Target, a MoaD/ThiS family protein from Planctomycetia: MINITVEFFGIPRQRTGEAEASVSLGNDQGTLAGLLHQLSRDFIDFGDTCVVDGQLDPLYIANRDGEEFLTDPASTLKDGDRILILSSDAGG

Starting antibody Fv, numbered sequentially along each chain: VH: QVQLVQSGAEVKKPGASVKVSCKASGFTSTDDSIHWVRQAPGQRLEWMGWIYFEYNKAIYDAKFQGRVTITRDTSASTAYMELSSLRSEDTAVYYCARIESEIGTFAVWGQGTLVTVSS VL: DIVMTQSPDSLAVSLGERATINCKSSQSLYAKRHKKNLLAWYQQKPGQPPKLLIYWASTRASGVPDRFSGSGSGTDFTLTISSLQAEDVAVYYCKQDYQLHTFGGGTKVEIK

The predicted pose of the binder on its target:
């Protein structure tokens, strides 16, 4: 199991109703895609608005610790990662 | 109307730091963000990062991670971009810009701040 | 990362004639849920910041003259100035907004 802290900004924050959430993933689900799948189950409005075909809609982007953008759904996550989910400010 | 007014030109030596200000007026949204873009002489525009003004959360392009710091002063409606360990290739015009959320691209730009790095 | 490539690097066009600028992205800029291509065009004159001309590939920004038009989709985009005016001498940039923000290399337009 890996434990991820997710922080939401902009529309993702509105659609989850949370500034942040804690998510636990199985080791075989420790990817960006796995995280987005779990978040879509935990927050239906987030999944319906921000996730398309298992990936973030282009209006949104994921960032690890404010240091690294994650664009590949196969990007691996580690226990204790802080993942920011941001509105990228592209219209929509 | 939203306007962005930047601080004046700077001349710096290699190894120094520079801090450029961008004063915003007319902000009416809690989701306002300020982006920073630079342009070296004869080169393309290069996006550096942005700050969510309300949340005081700055995010950087990988190229600038570790050297750039974007901050804000809410009482002054001002964002700042600080670039450290300056090199001659950092000579550029530095712009702040705001995305208009309804169209999703940079609609309002500051006037630019020339930073010259020379011995 | 999305790479943006413009062509030509420069062109000279007689007053009143048509100028055509091309922009290509390394991946599609089409946002399926929104049915929009997240591509913008900017005009930049010496000593000035860029000015937004076109967004969503083909929508003119407010106050932009009708002689400016954008077209294309997916990975291939075009800016057309139908009748070049003296005030249109500038460098033109495309920019993708699909994944962060990346500018093209620019196209300098001059009077022949």
């Amino acid at each position: 199991m890996i434990n991820i802290t997710v922080e939401f900004f902009g529309i993702p924050r509105q659609r989850t109703g949370e500034a942040e959430a804690s998510v636990s993933l199985g080791n075989d689900q420790g990817t960006l895609a796995g995280l987005l799948h779990q978040l879509s189950r935990d927050f239906i409005d987030f999944g319906d608005t921000c996730v398309v075909d298992g990936q973030l809609d282009p209006l949104y982007i994921a960032n690890r610790d404010g240091e690294e953008f994650l664009t590949d759904p196969a990007s691996t996550l580690k226990d204790g990662d802080r993942i920011l989910i941001l509105s990228s400010d592209a219209g929509g | 109307q939203v306007q962005l007014v930047q601080s004046g030109a700077e001349v710096k030596k290699p190894g120094a730091s520079v801090k450029v200000s961008c004063k915003a007026s007319g902000f009416t949204s809690t989701d306002d963000s300020i982006h920073w873009v630079r342009q070296a002489p004869g080169q393309r525009l290069e996006w550096m990062g942005w700050i969510y003004f309300e949340y005081n959360k700055a995010i950087y392009d990988a190229k600038f991670q570790g050297r750039v710091t974007i901050t804000r002063d809410t009482s002054a409606s001002t964002a700042y971009m600080e670039l450290s360990s300056l090199r001659s290739e950092d000579t550029a015009v530095y712009y702040c810009a705001r995305i208009e959320s309804e169209i999703g691209t940079f609609a309002v730009w500051g006037q630019g701040t020339l930073v010259t790095v020379s011995s | 990362d999305i790479v943006m490539t413009q062509s030509p690097d420069s062109l000279a066009v007689s007053l009143g004639e048509r100028a055509t600028i091309n922009c290509k992205s390394s991946q599609s800029l089409y946002a399926k849920r929104h049915k929009k291509n997240l591509l913008a065009w900017y005009q930049q004159k010496p000593g000035q910041p860029p000015k937004l001309l076109i967004y969503w590939a083909s929508t003119r920004a407010s106050g932009v003259p009708d002689r400016f038009s954008g077209s294309g989709s997916g990975t291939d985009f075009t800016l057309t100035i139908s009748s070049l005016q003296a005030e249109d001498v500038a460098v033109y940039y495309c920019k993708q907004d699909y994944q962060l923000h990346t500018f093209g290399g620019g196209t300098k337009v001059e009077i022949k």

All structures and binding effects described here are computed, not measured.

Q: VH Ser33, in CDR-H1, hydrogen-bonds to target Asp89, while VH Ser101, in CDR-H3, grazes target Gly91 and Gly92. What do Ser33→Arg and Ser101→Arg do together?

A: Predicted affinity decreases. Arg33 hydrogen-bonds to the backbone of target Ser87 and Asp89, and Arg101 stays peripheral. Neither forms a salt bridge, so the added charge may go uncompensated.

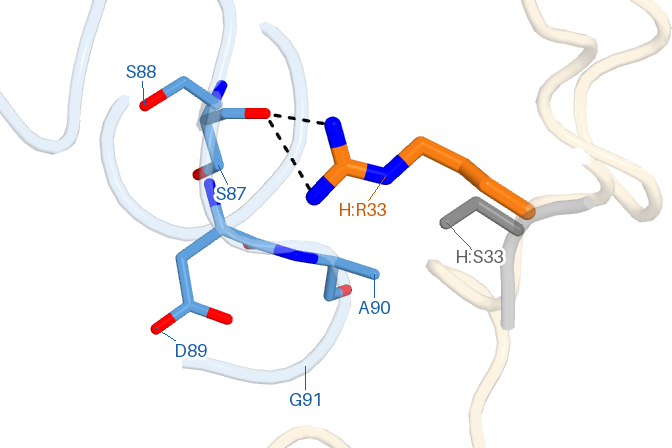
VH Ser33→Arg beside target Ser87 to Gly91, with the old side chain gray, the new one orange and the target blue. These views use one predicted model apiece and draw its polar contacts as dashes; the description keeps to bonds found in a majority of the models.

Q: VL His34, in CDR-L1, hydrogen-bonds to target Asp57 and rests against Leu59. How does His34→Asn fare?

A: It scores below the starting design. Asn34 hardly reaches either residue, probably because it is too short, and a new salt bridge from VL Arg33 to target Asp57 does not make up the loss.

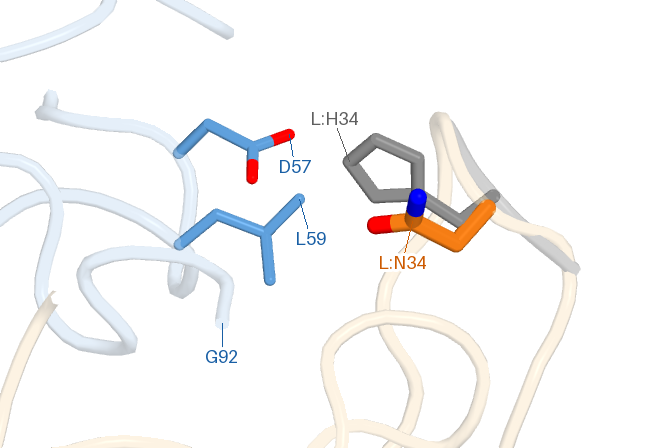
VL His34→Asn with target Asp57 and Leu59.

Q: VH Ile99, in CDR-H3, lies against target Asp89. What follows from Ile99→Asn?

A: Computed binding goes down. Asn99 still touches Asp89 but gains no hydrogen bond, so it may be giving up nonpolar bulk for nothing.

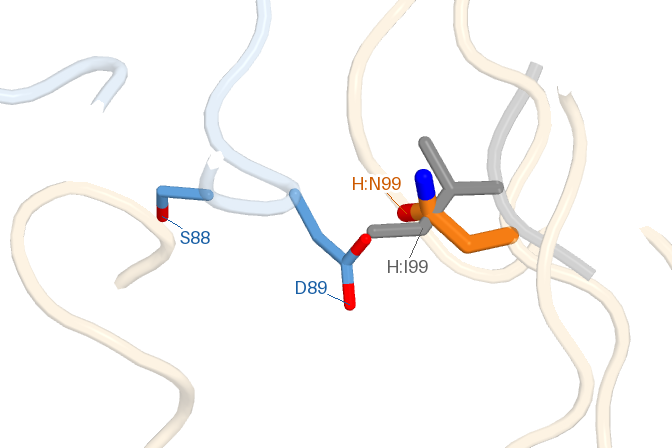
VH Ile99→Asn with target Ser88 and Asp89.

Q: VH Ser33 hydrogen-bonds to target Asp89, and VH Gly104, in CDR-H3, only brushes Asp89 and Ala90. What about Ser33→Asn with Gly104→His?

A: Predicted affinity increases greatly, and this becomes the working design. Asn33 hydrogen-bonds to the backbone of target Asp89, while His104 meets Leu59 and also hydrogen-bonds to Asp89. The ring plausibly fills space that glycine left empty, though neither swap can be credited alone.

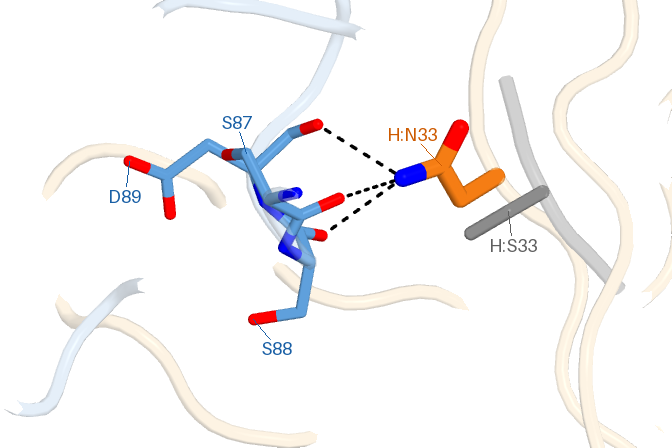
VH Ser33→Asn with target Ser87, Ser88 and Asp89.

Q: VH Trp50, in CDR-H2, covers target Phe69 and Leu86, and VL Lys32, in CDR-L1, forms a salt bridge with target Asp53. What happens with Trp50→His and Lys32→Ser?

A: The design scores far below the working design. Both smaller residues lose those partners, and VH Tyr52 comes away from target Phe9. The lost hydrophobic cover and the lost charge pair could each contribute.

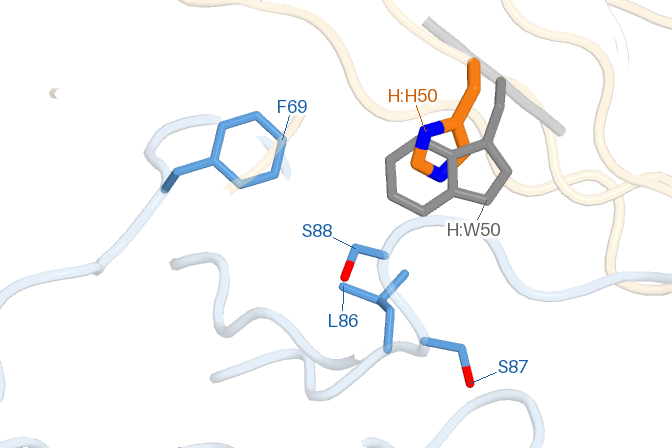
VH Trp50→His with target Phe69, Leu86, Ser87 and Ser88.

Q: VL Leu100, in CDR-L3, sits against Ile61 and Phe69 on the target's strands. What is the effect of Leu100→Phe?

A: Computed binding goes down sharply. Phe100 keeps both partners and adds target Thr71, so the contacts do not explain the drop. The rigid ring may fit this spot less well than leucine.

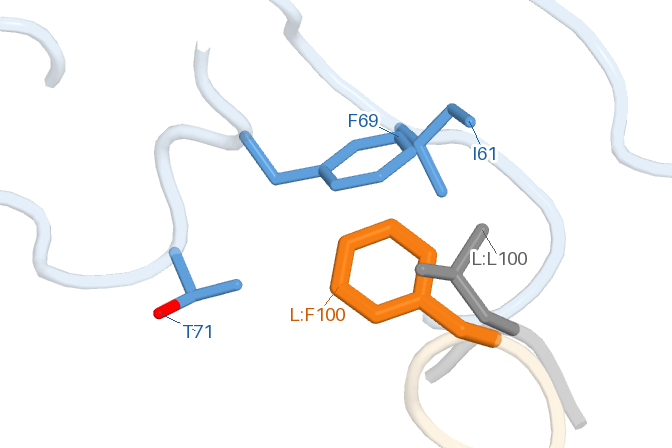
VL Leu100→Phe with target Ile61, Phe69 and Thr71.

Q: VH Ile59, in CDR-H2, touches target Phe69 and Leu86, and VL Leu100 touches Ile61 and Phe69. How does Ile59→Val combine with Leu100→Phe?

A: Predicted binding is greatly reduced. Val59 keeps its partners, and Phe100 again reaches target Thr71. Since Phe100 alone gives a large drop, little can be concluded about valine.

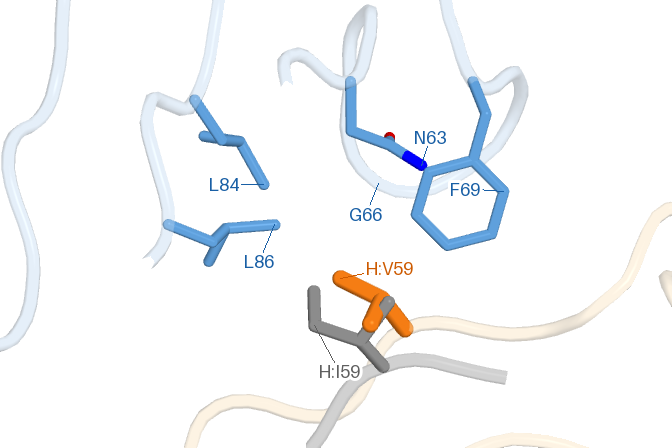
VH Ile59→Val with target Phe69, Leu84 and Leu86.

Q: In CDR-H2, VH Trp50 meets target Phe69 and Leu86, and VH Lys57 lies along target Phe9. What do Trp50→Val and Lys57→Tyr bring?

A: The pair is predicted to weaken binding. Tyr57 touches target Phe9 and Leu84, but Val50 has no lasting contact. VH Tyr52 also loses Phe9, as it did with His50, which suggests that the tryptophan supports its neighbors.

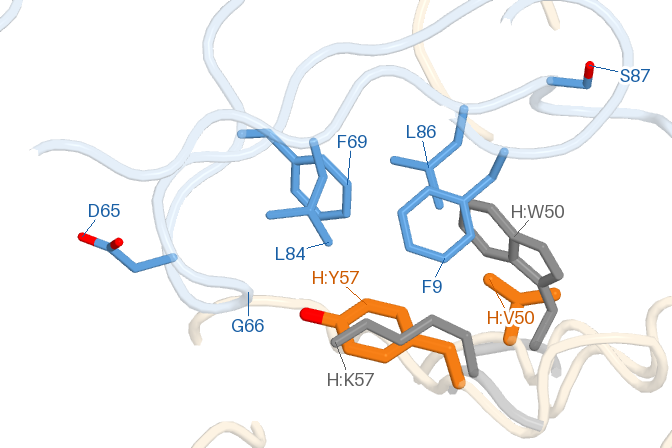
VH Lys57→Tyr and Trp50→Val with target Phe9, Phe69, Leu84 and Leu86.

Q: VH Tyr55, in CDR-H2, leans on target Phe9 and Arg13, and VH Ser101 now touches target Asp89. How do Tyr55→Asp and Ser101→Trp fare?

A: Predicted affinity decreases. Asp55 stays by Phe9 and forms a salt bridge with Arg13, while Trp101 rests on Asp89 and VH Asn33 loses its hydrogen bond there. Losing the tyrosine ring or crowding the target loop could be responsible.

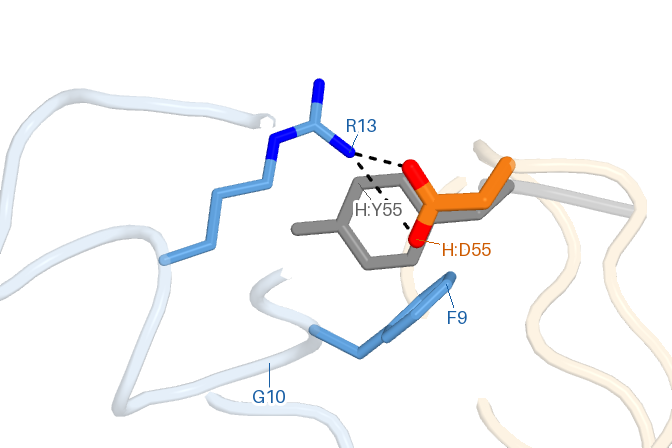
VH Tyr55→Asp with target Phe9, Gly10 and Arg13.

Q: In the working design, VH Ile99 lies against target Ser88. What does Ile99→Ser do?

A: Computed binding goes down, although Ser99 touches target Asp89 and hydrogen-bonds to the backbone of Ala90. Taken with Asn99, this suggests that nonpolar bulk is worth more here than a polar group.

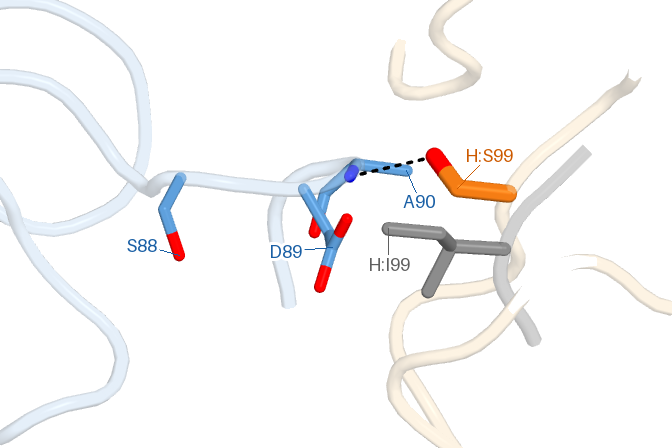
VH Ile99→Ser with target Ser88, Asp89 and Ala90.

Q: VH Tyr55 contacts target Phe9 and Arg13, and VH Ser101 contacts target Asp89. What comes of Tyr55→Asn with Ser101→Trp?

A: Predicted binding is greatly reduced. Asn55 keeps only Phe9, leaving Arg13 to pair with VH Glu54, and Trp101 meets target Ile11 and Asp89. The Asp55 design also carries Trp101 and loses less, so a direct hold on Arg13 from position 55 probably helps.

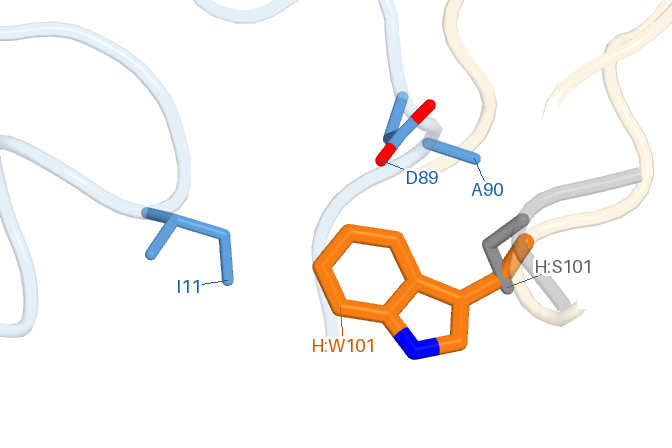
VH Ser101→Trp with target Ile11, Asp89 and Ala90.

Q: VH Tyr52, in CDR-H2, touches target Phe9 and Leu86 and hydrogen-bonds to the backbone of Ser87. What is the result of Tyr52→Asn?

A: It scores below the working design. Asn52 keeps no persistent contact with the target, probably because a short amide cannot span this hydrophobic surface.

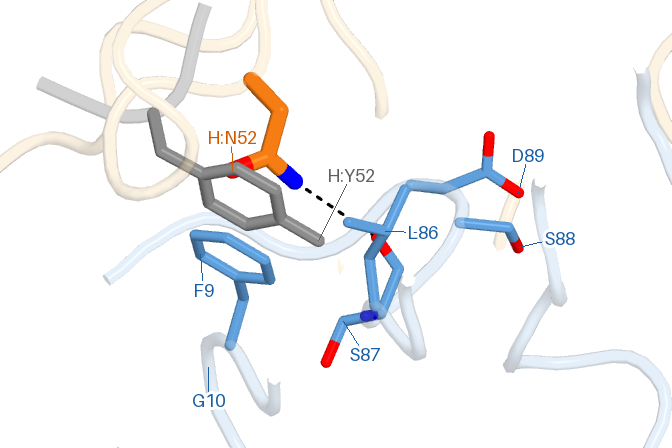
VH Tyr52→Asn with target Phe9, Leu86 and Ser87.

Q: VL His101, in CDR-L3, makes only glancing contact with target Ser88. What happens with His101→Phe?

A: Predicted binding is improved, and Phe101 joins Asn33 and His104 in the working design. The new ring settles against target Ser88, although VH His104 loses its hydrogen bond to Asp89. A slightly larger, nonpolar ring likely fills this space better.

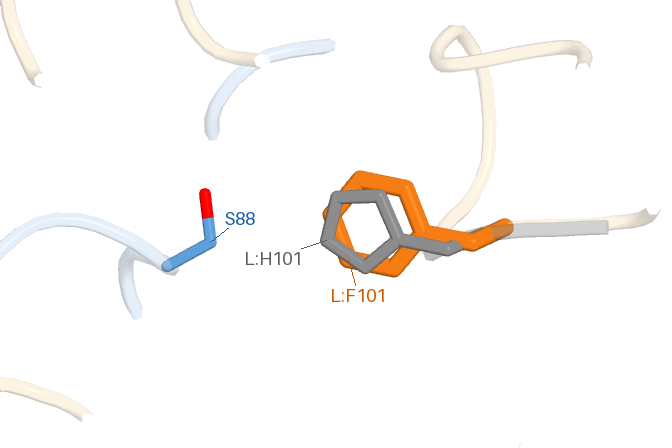
VL His101→Phe with target Ser88.

Q: VH Lys57 runs alongside target Phe9. How does Lys57→Pro fare?

A: Predicted affinity decreases steeply. Pro57 touches target Phe9 and Leu84, but VH Tyr52 loses Leu86 and VH Asn33 loses its hydrogen bond to Asp89. Proline restricts the backbone and lacks an amide hydrogen, so it may distort CDR-H2.

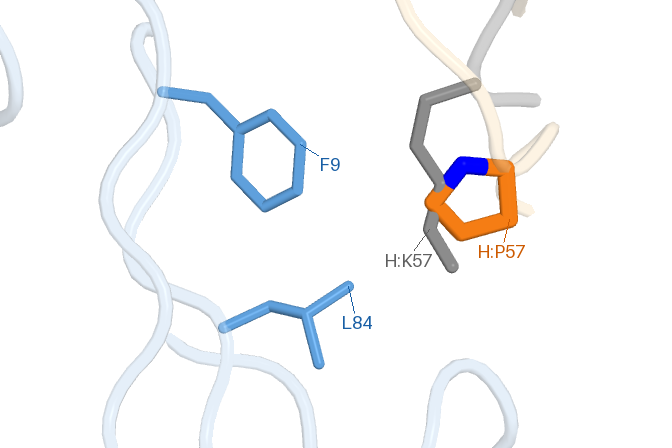
VH Lys57→Pro with target Phe9 and Leu84.

Q: VH Glu100, in CDR-H3, has no regular contact with the target. What does Glu100→Asp do?

A: Predicted binding is essentially unchanged, and the swap is not kept. Asp100 preserves the charge and also stays off the target, which probably explains the tolerance. VH His104 regains its hydrogen bond to target Asp89 without evident benefit.

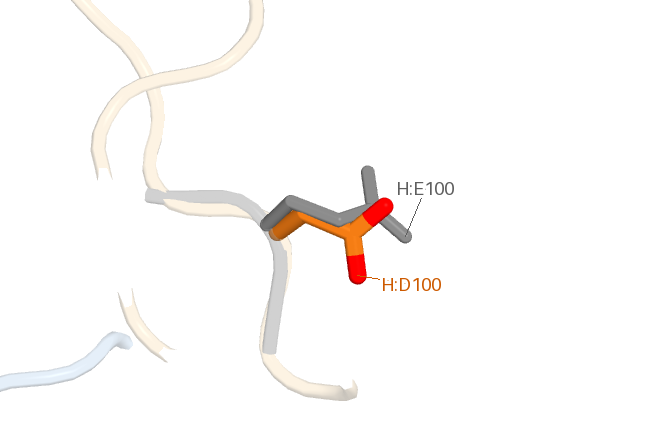
VH Glu100→Asp, with no target residue close enough to be drawn.

Q: VH Asp31, in CDR-H1, skims target Ala90, while VH Tyr52 contacts target Phe9, Leu86 and Ser87 and hydrogen-bonds to the Ser87 backbone. What about Asp31→Thr with Tyr52→Phe?

A: Computed binding stays about level, so the working design stands. Thr31 remains marginal, and Phe52 keeps the same partners without the hydrogen bond. Set beside Asn52, this suggests that the ring matters more than the hydroxyl.

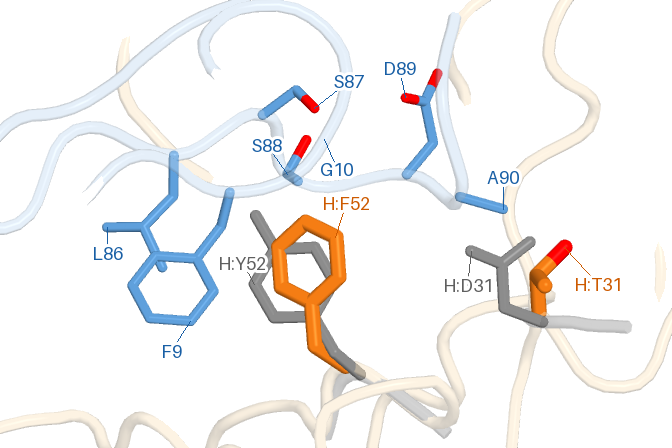
VH Tyr52→Phe and Asp31→Thr with target Phe9, Leu86, Ser87 and Ala90.

Q: VL Leu100 nestles against target Ile61 and Phe69. What follows from Leu100→Asn?

A: The swap is predicted to weaken binding substantially. Asn100 retains Phe69 but loses Ile61. Given the result with phenylalanine, this site seems to need both leucine's shape and its nonpolar character.

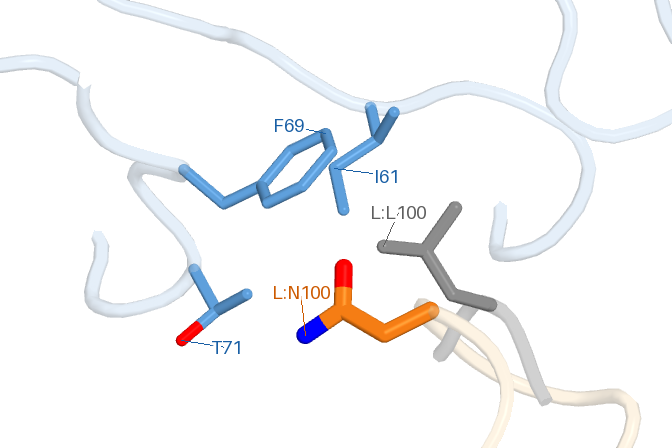
VL Leu100→Asn with target Ile61, Phe69 and Thr71.

Q: In CDR-H1, VH Asp32 and His35 lightly brush target Ala90 and Ser88, respectively. What do Asp32→Leu and His35→Gln do?

A: The design scores about the same as the working design and is not carried forward. Leu32 stays clear of the target, Gln35 still grazes Ser88, and VH Trp50 loses target Phe69. Both swapped positions probably contribute little directly.

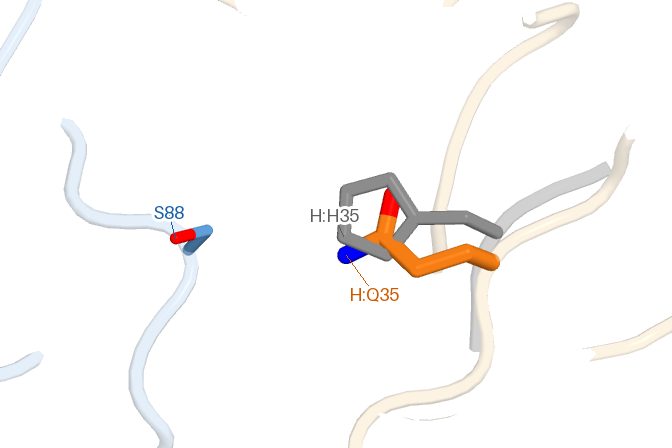
VH His35→Gln with target Ser88.

The best design overall carries VH Ser33→Asn, VH Gly104→His and VL His101→Phe, and its predicted binding is far above that of the start: VH: QVQLVQSGAEVKKPGASVKVSCKASGFTSTDDNIHWVRQAPGQRLEWMGWIYFEYNKAIYDAKFQGRVTITRDTSASTAYMELSSLRSEDTAVYYCARIESEIHTFAVWGQGTLVTVSS VL: DIVMTQSPDSLAVSLGERATINCKSSQSLYAKRHKKNLLAWYQQKPGQPPKLLIYWASTRASGVPDRFSGSGSGTDFTLTISSLQAEDVAVYYCKQDYQLFTFGGGTKVEIK

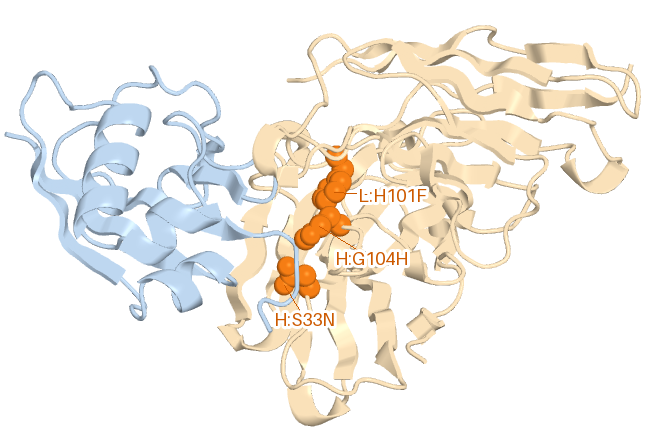
The whole final complex, with the target pale blue, the binder pale orange and the side chains that differ from the start as orange spheres.

The predictions favor close-fitting nonpolar cover for target Phe9, Ile61, Phe69 and Leu86. That means leucine at VL 100, an aromatic ring at VH 52 and probably tryptophan at VH 50, with VH Tyr55 extending to target Arg13.

Along the target's Ser87 to Asp89 stretch, they favor VH Ile99 and VL Phe101 against Ser88. VH Asn33 supplies backbone hydrogen bonds there, favored as a pair with VH His104 on target Leu59. VL His34 is preferred to asparagine at target Asp57, and VL Lys32 pairs with target Asp53, though its value is not isolated.

The predictions disfavor phenylalanine or asparagine at VL 100, proline at VH 57 and small polar residues at VH 52 or 99. Designs that shrink VH 50 or put arginine or tryptophan at VH 101 also score lower, always alongside another swap. Extra contacts alone are a poor guide to computed binding on this target.